# Mutating a minibinder against a molybdopterin synthase sulfur carrier

The target was the sulfur carrier subunit of molybdopterin synthase from Actinomycetota, a small protein involved in making the molybdenum cofactor.

Target sequence: MQISYYAGAADAAGLETEQLDADQLTVTELIGMLGTLHDGLAPVLTRCSLLVDGQRVDDPEELISAGSRIDVLPPFAGG

Starting binder, 66 residues: PTLFERLSRARQVEVLVSLGEQFAASPAEAERIRRAIETAYEINDPPGDGQRLAMEIIERFARAAQ

This is the structural model for those sequences.
Amino acid sequence: MQISYYAGAADAAGLETEQLDADQLTVTELIGMLGTLHDGLAPVLTRCSLLVDGQRVDDPEELISAGSRIDVLPPFAGG
Amino acid sequence: PTLFERLSRARQVEVLVSLGEQFAASPAEAERIRRAIETAYEINDPPGDGQRLAMEIIERFARAAQ
């Protein structure tokens, strides 16, 4: 999986992109893993929209493929 | 307000998508860029904040395409 963070999510993660070497995950599992990898990212992730290969995902049980491209889009101004 | 800011939200999105798609390496990447810009406007209301996030998205892809 390739993860791209934008705006406040990139600030919290400390990087703009990363490659995650993981098998298929649910949305919930991915969010948990990212929050564990980066201190301070977990609370920001609760406010983010996730795109998986250009499709917005809201179902916590939806499966994400190992080869997917993930965009993490926070509200810009926060708020 | 600028000429861009006078456009409707839908027209602003169309302009920014057109700009961002210039940096896509494939049709799949173009679709990813388009959806990201559309989402930026959806999650940032009122106007202005959506434009800022969309511009960051475009700049990110432009740098990667160098």

The site lay across the target's sheet and adjoining loops. Tyr6, Leu51, Leu73, Pro75 and Phe76 offered a hydrophobic surface, bordered by charged Glu16, Arg56, Arg69 and Asp71. The binder met it with its second and third helices and the loop between them.

All structures and outcomes here were computed, and none was measured in an assay. Each step mutated the incumbent, the best design up to that point, and was judged against it.

## Step 1: Glu42 to Asp, Glu56 to Trp

In the binder, Glu42 formed a salt bridge with target Arg56, while Glu56 lay against target Ala7 and hydrogen-bonded to its backbone. The predicted effect on binding was a large impairment. No reliable complex emerged. The shorter Asp may have fallen short of the arginine, or the indole may have been too bulky.

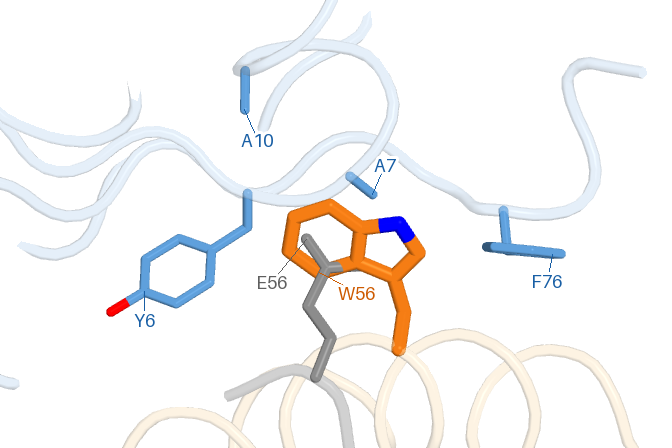
Glu56 to Trp near target Ala7 and Phe76, with the old side chain gray, the new one orange and target residues blue. Only one of the repeated predictions is pictured each time, with dashes for its possible hydrogen bonds; the text counts only contacts that most of the models share.

## Step 2: Arg52 to Asn, Arg60 to Pro

Arg52 rested on target Phe76. Arg60 packed against target Tyr6 and Glu16, salt-bridged the latter, and hydrogen-bonded to the Tyr5 and Glu16 backbones. The pair was computed to be strongly unfavorable. The binder could not be placed with confidence. Proline seemed the likelier culprit, since it lacks arginine's polar groups and disrupts helices.

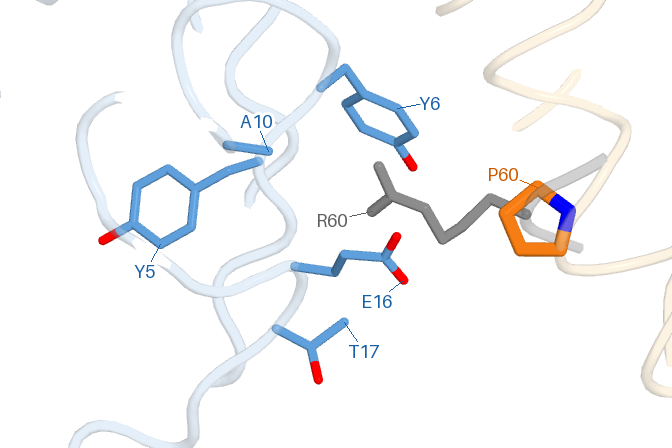
Arg60 to Pro, overlaid on the earlier design's pose, near target Tyr5, Tyr6 and Glu16.

## Step 3: Arg35 to Gln, Leu53 to Ile

Arg35 packed on target Gly54 and hydrogen-bonded to its backbone, and Leu53 touched target Phe76. The modeled complex suggested looser binding than the incumbent's. Ile53 reached both Ala7 and Phe76, while Gln35 stayed on Gly54 without the hydrogen bond. That loss, or a β-branched residue in the helix, may have outweighed the extra packing.

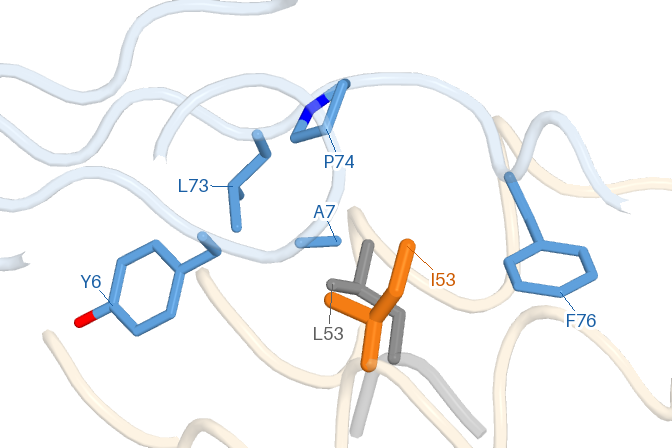
Leu53 to Ile near target Ala7 and Phe76.

## Step 4: Ile43 to Gln, Arg63 to Phe

Ile43 sat against target Ser49 and Leu73, and Arg63 paired with target Glu16. A severe impairment was predicted. There was no trustworthy pose, but putting an amide on a hydrophobic patch while removing a salt bridge could account for the result.

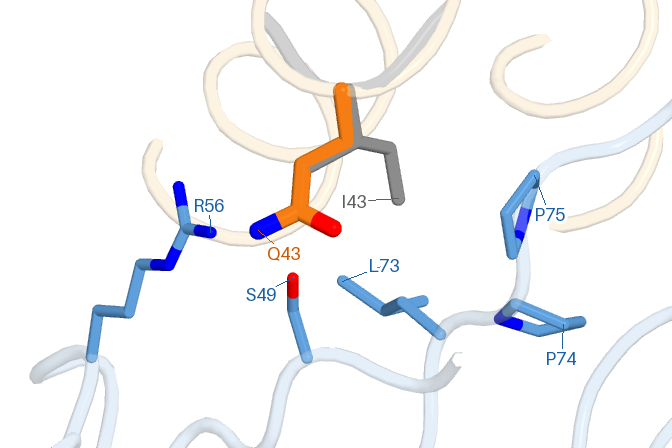
Ile43 to Gln, overlaid on the earlier design's pose, near target Ser49, Leu73 and Pro75.

## Step 5: Asp49 to Leu, Leu53 to Val

Asp49 only grazed target Phe76, whereas Leu53 packed against it. The calculation found these mutations highly unfavorable. The docking became uncertain. Valine, β-branched like the earlier isoleucine, may have suited the helix poorly, though Leu49 could also have been responsible.

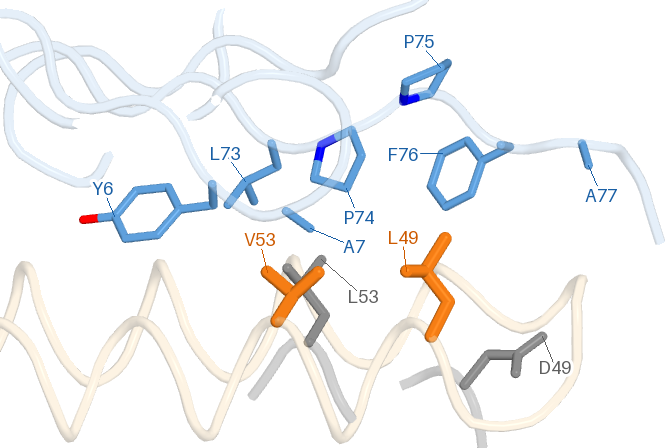
Leu53 to Val and Asp49 to Leu near target Pro75, Phe76 and Ala77.

## Step 6: Ala36 to Met, Asp45 to Glu

Ala36 scarcely reached target Leu51 and Leu73, and Asp45, in the loop, had no persistent contact. The model suggested tighter binding, and this variant became the incumbent.

Met36 now packed against target Tyr6, Leu51, Asp71 and Leu73, while Glu45 remained out of contact. The flexible methionine probably filled space that alanine had left over the sheet, although it was not tested alone. The gain came despite the loss of hydrogen bonds from Arg35 to the target's Gly54 backbone and from Arg60 to its Glu16 backbone.

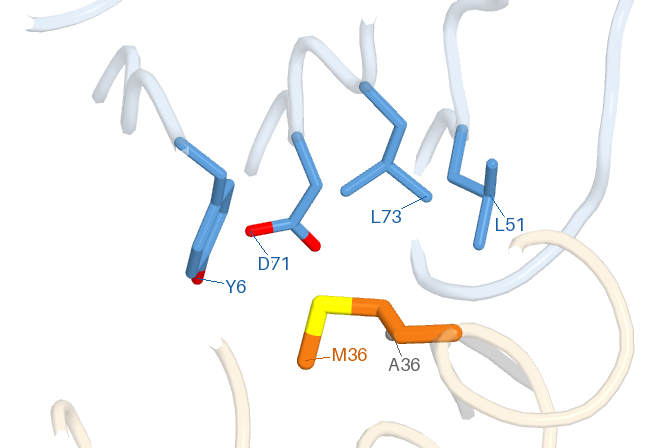
Ala36 to Met among target Tyr6, Leu51, Asp71 and Leu73.

## Step 7: Arg32 to Met, Ile43 to Val

Arg32 salt-bridged target Asp71, hydrogen-bonded to Tyr6 and packed against the like-charged Arg69. Ile43 covered target Ser49, Leu73 and Pro75. The prediction was an impairment. Met32 touched Asp53 and Arg69 but offered no salt bridge, Val43 barely reached the target, and Met36 slipped off Leu73. Relieving the charge repulsion and gaining contacts elsewhere apparently did not compensate.

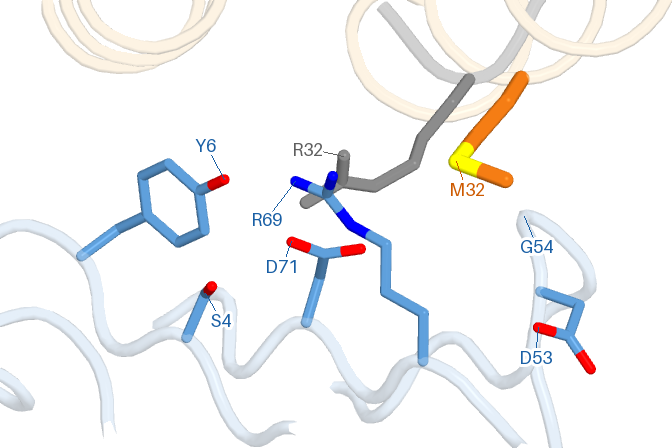
Arg32 to Met near target Asp53, Arg69 and Asp71.

## Step 8: Arg35 to Trp, Ile43 to Asp

Arg35 lay on target Gly54, and Ile43 on Ser49, Leu73 and Pro75. The computed outcome was strongly unfavorable. No convincing binding mode remained. Burying a carboxylate against leucine and proline was probably costly, and the tryptophan may have added crowding.

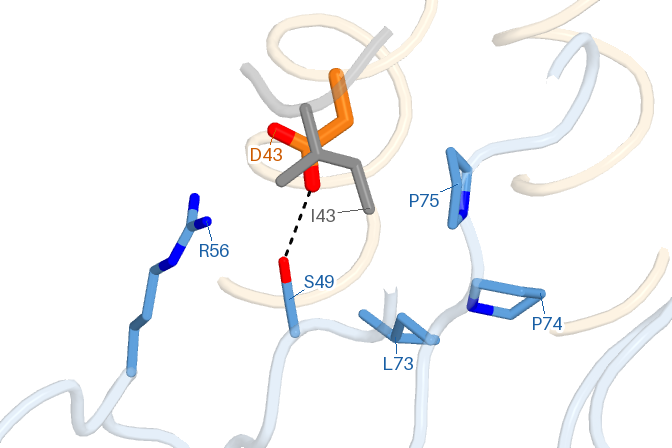
Ile43 to Asp near target Ser49, Leu73 and Pro75.

## Step 9: Met36 to Tyr, Arg60 to Gln

Met36 nestled among target Tyr6, Leu51, Asp71 and Leu73, while Arg60 engaged Tyr6, Glu16 and the Tyr5 backbone. Modeling pointed to much looser binding. The complex was too uncertain to read. A rigid ring may not have fitted where methionine did, and glutamine could not supply a salt bridge.

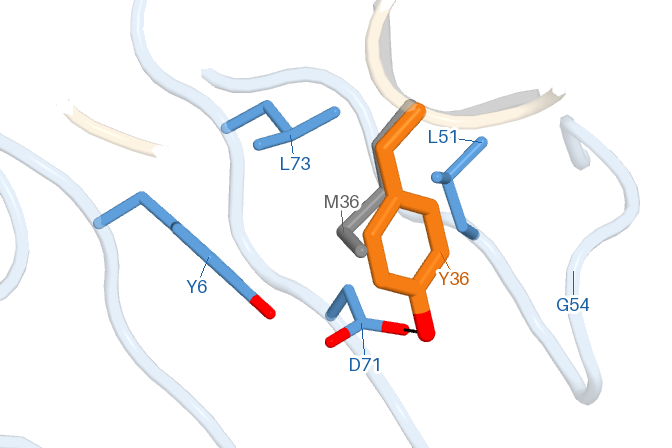
Met36 to Tyr near target Tyr6, Leu51 and Leu73.

## Step 10: Arg35 to Gln, Thr39 to Trp

Arg35 touched target Gly54, and Thr39 packed on Leu51 and Leu73. Binding was predicted to suffer. Gln35 stayed on Gly54, and Trp39 kept both leucines while adding target Ser49, with a hydrogen bond, and Arg56. These richer contacts did not explain the decline, though Gln35 had also appeared in the setback at step 3.

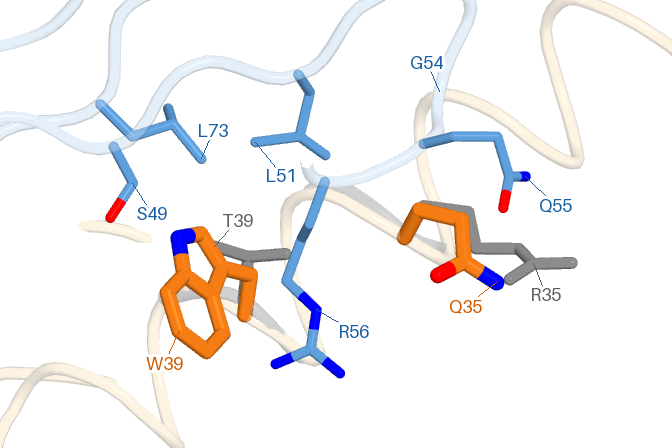
Thr39 to Trp and Arg35 to Gln near target Ser49, Leu51, Gly54 and Leu73.

## Step 11: Arg35 to Thr, Arg60 to Trp

Arg35 again started on target Gly54, and Arg60 on Tyr5, Tyr6 and Glu16. The mutations were unfavorable in the calculation. Thr35 shifted to target Leu51, and Trp60 packed on Ser4, Tyr6 and Thr17, giving up the salt bridge and backbone hydrogen bond. As with Pro and Gln at position 60, losing that polar anchor was a plausible cause.

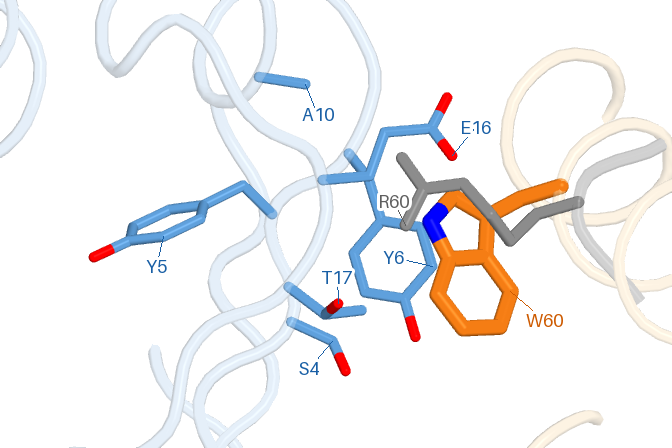
Arg60 to Trp near target Ser4, Tyr6, Glu16 and Thr17.

## Step 12: Glu21 to Gln, Glu31 to Tyr

Neither glutamate, in the first and second helices respectively, made a lasting contact with the target. The modeled complex suggested tighter binding, and both mutations were carried forward.

Tyr31 lay on target Gly54 and hydrogen-bonded to Gln55, and Arg35 regained its bond to the Gly54 backbone. Gln21 stayed clear of the interface. Glycine leaves the backbone exposed for a flat ring to cover, which may explain the gain, though removing negative charge could also have helped.

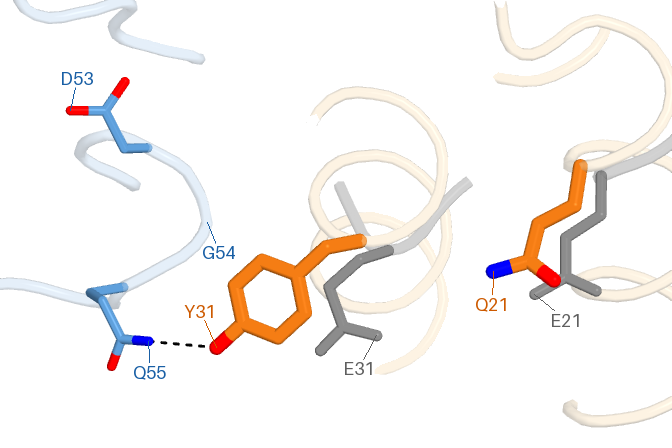
Glu31 to Tyr and Glu21 to Gln, with target Asp53, Gly54 and Gln55.

## Step 13: Arg9 to Lys, Pro46 to Asp

Arg9 in the first helix and Pro46 in the loop both lacked steady target contacts. An improvement was predicted, making this the new incumbent. Neither replacement engaged the target consistently, so the contacts offered no explanation.

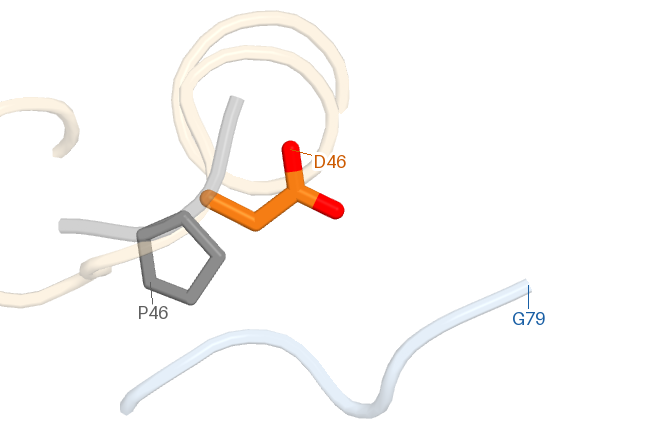
Pro46 to Asp, with target Gly79.

## Step 14: Tyr31 to Met, Arg35 to Glu

Both original residues packed on target Gly54, with Arg35 also bonded to its backbone. The computed effect was unfavorable. Met31 lost touch with the target, Glu35 kept only the packing, and binder Asn44 no longer packed on target Phe76. A weaker hold around Gly54 was the likely reason.

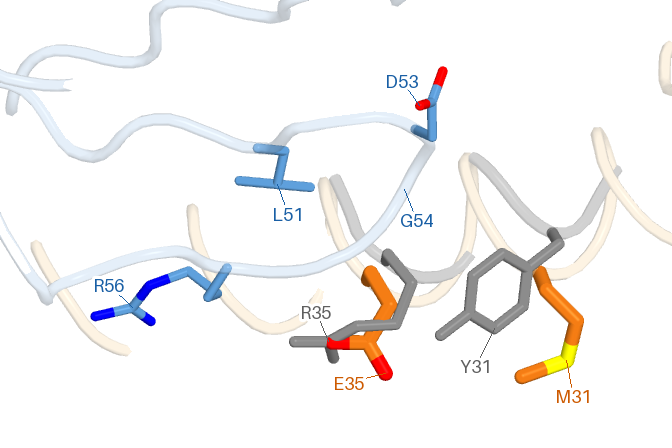
Arg35 to Glu and Tyr31 to Met near target Asp53, Gly54 and Arg56.

## Step 15: Tyr31 to Ser, Ile43 to Leu

Tyr31 covered target Gly54, and Ile43 rested on Leu73 and Pro75. The model suggested far looser binding. Ser31 made no stable contact, and Arg60 lost a hydrogen bond to the target's Glu16 backbone. Leu43 kept both partners and added Ser49, so the missing ring was the more visible defect, but the contacts did not fully explain so large a drop.

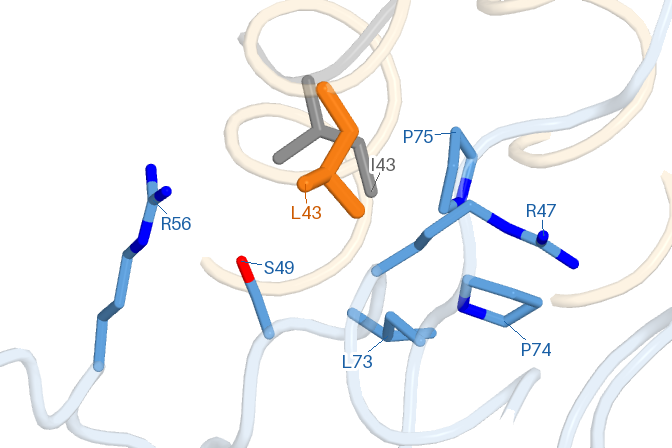
Ile43 to Leu near target Ser49, Leu73 and Pro75.

## Step 16: Glu56 to Arg, Arg63 to Lys

Binder Glu56 touched target Ala7 and Phe76 and hydrogen-bonded to the Ala7 backbone, while Arg63 paired with target Glu16. The prediction was a wash, and the incumbent stayed. Lys63 preserved the salt bridge, and the new Arg56 kept only Phe76. The Ala7 bond thus seemed dispensable, pointing to bulk or the partner mutation as the trouble in step 1.

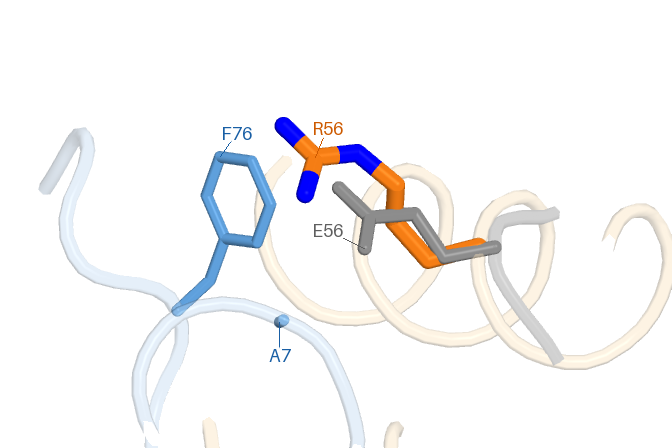
Glu56 to Arg near target Ala7 and Phe76.

## The resulting design

The best design came from step 13 and combined Arg9 to Lys, Glu21 to Gln, Glu31 to Tyr, Ala36 to Met, Asp45 to Glu and Pro46 to Asp. It was predicted to bind far better than the starting design, with a confidently modeled interface.

Final sequence: PTLFERLSKARQVEVLVSLGQQFAASPAEAYRIRRMIETAYEINEDPGDGQRLAMEIIERFARAAQ

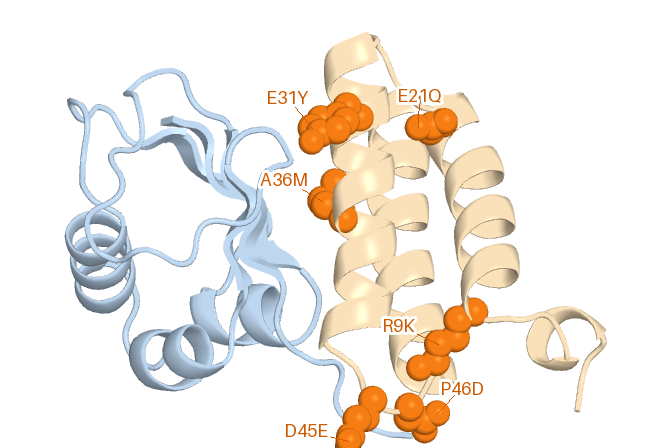
The final complex, with the target pale blue, the binder pale orange and side chains that differ from the start as orange spheres.

## What this target wants from a binder

Because mutations came in pairs, single-position preferences remained inferences. The predictions favored a closely fitted hydrophobic center: flexible Met36 over target Tyr6, Leu51 and Leu73, Ile43 on Leu73 and Pro75, and Leu53 on Phe76. Binder Thr39 and Ile57 added packing on Leu73, and Asn44 bonded to the Phe76 backbone.

At the rim, they favored an aromatic at binder position 31 and Arg35 over target Gly54, along with complementary charges: Arg32 for target Asp71, Glu42 for target Arg56, and Arg60 plus either Arg or Lys at 63 for target Glu16. Binder position 56 appeared to tolerate either charge.

The predictions disfavored variants with large aromatics at 36, 39, 56 or 60, β-branched residues at 53, or any tested replacement of Arg35, Ile43 or Arg60. Polar residues in the hydrophobic center and packing gained at the cost of a salt bridge both accompanied weaker predicted binding.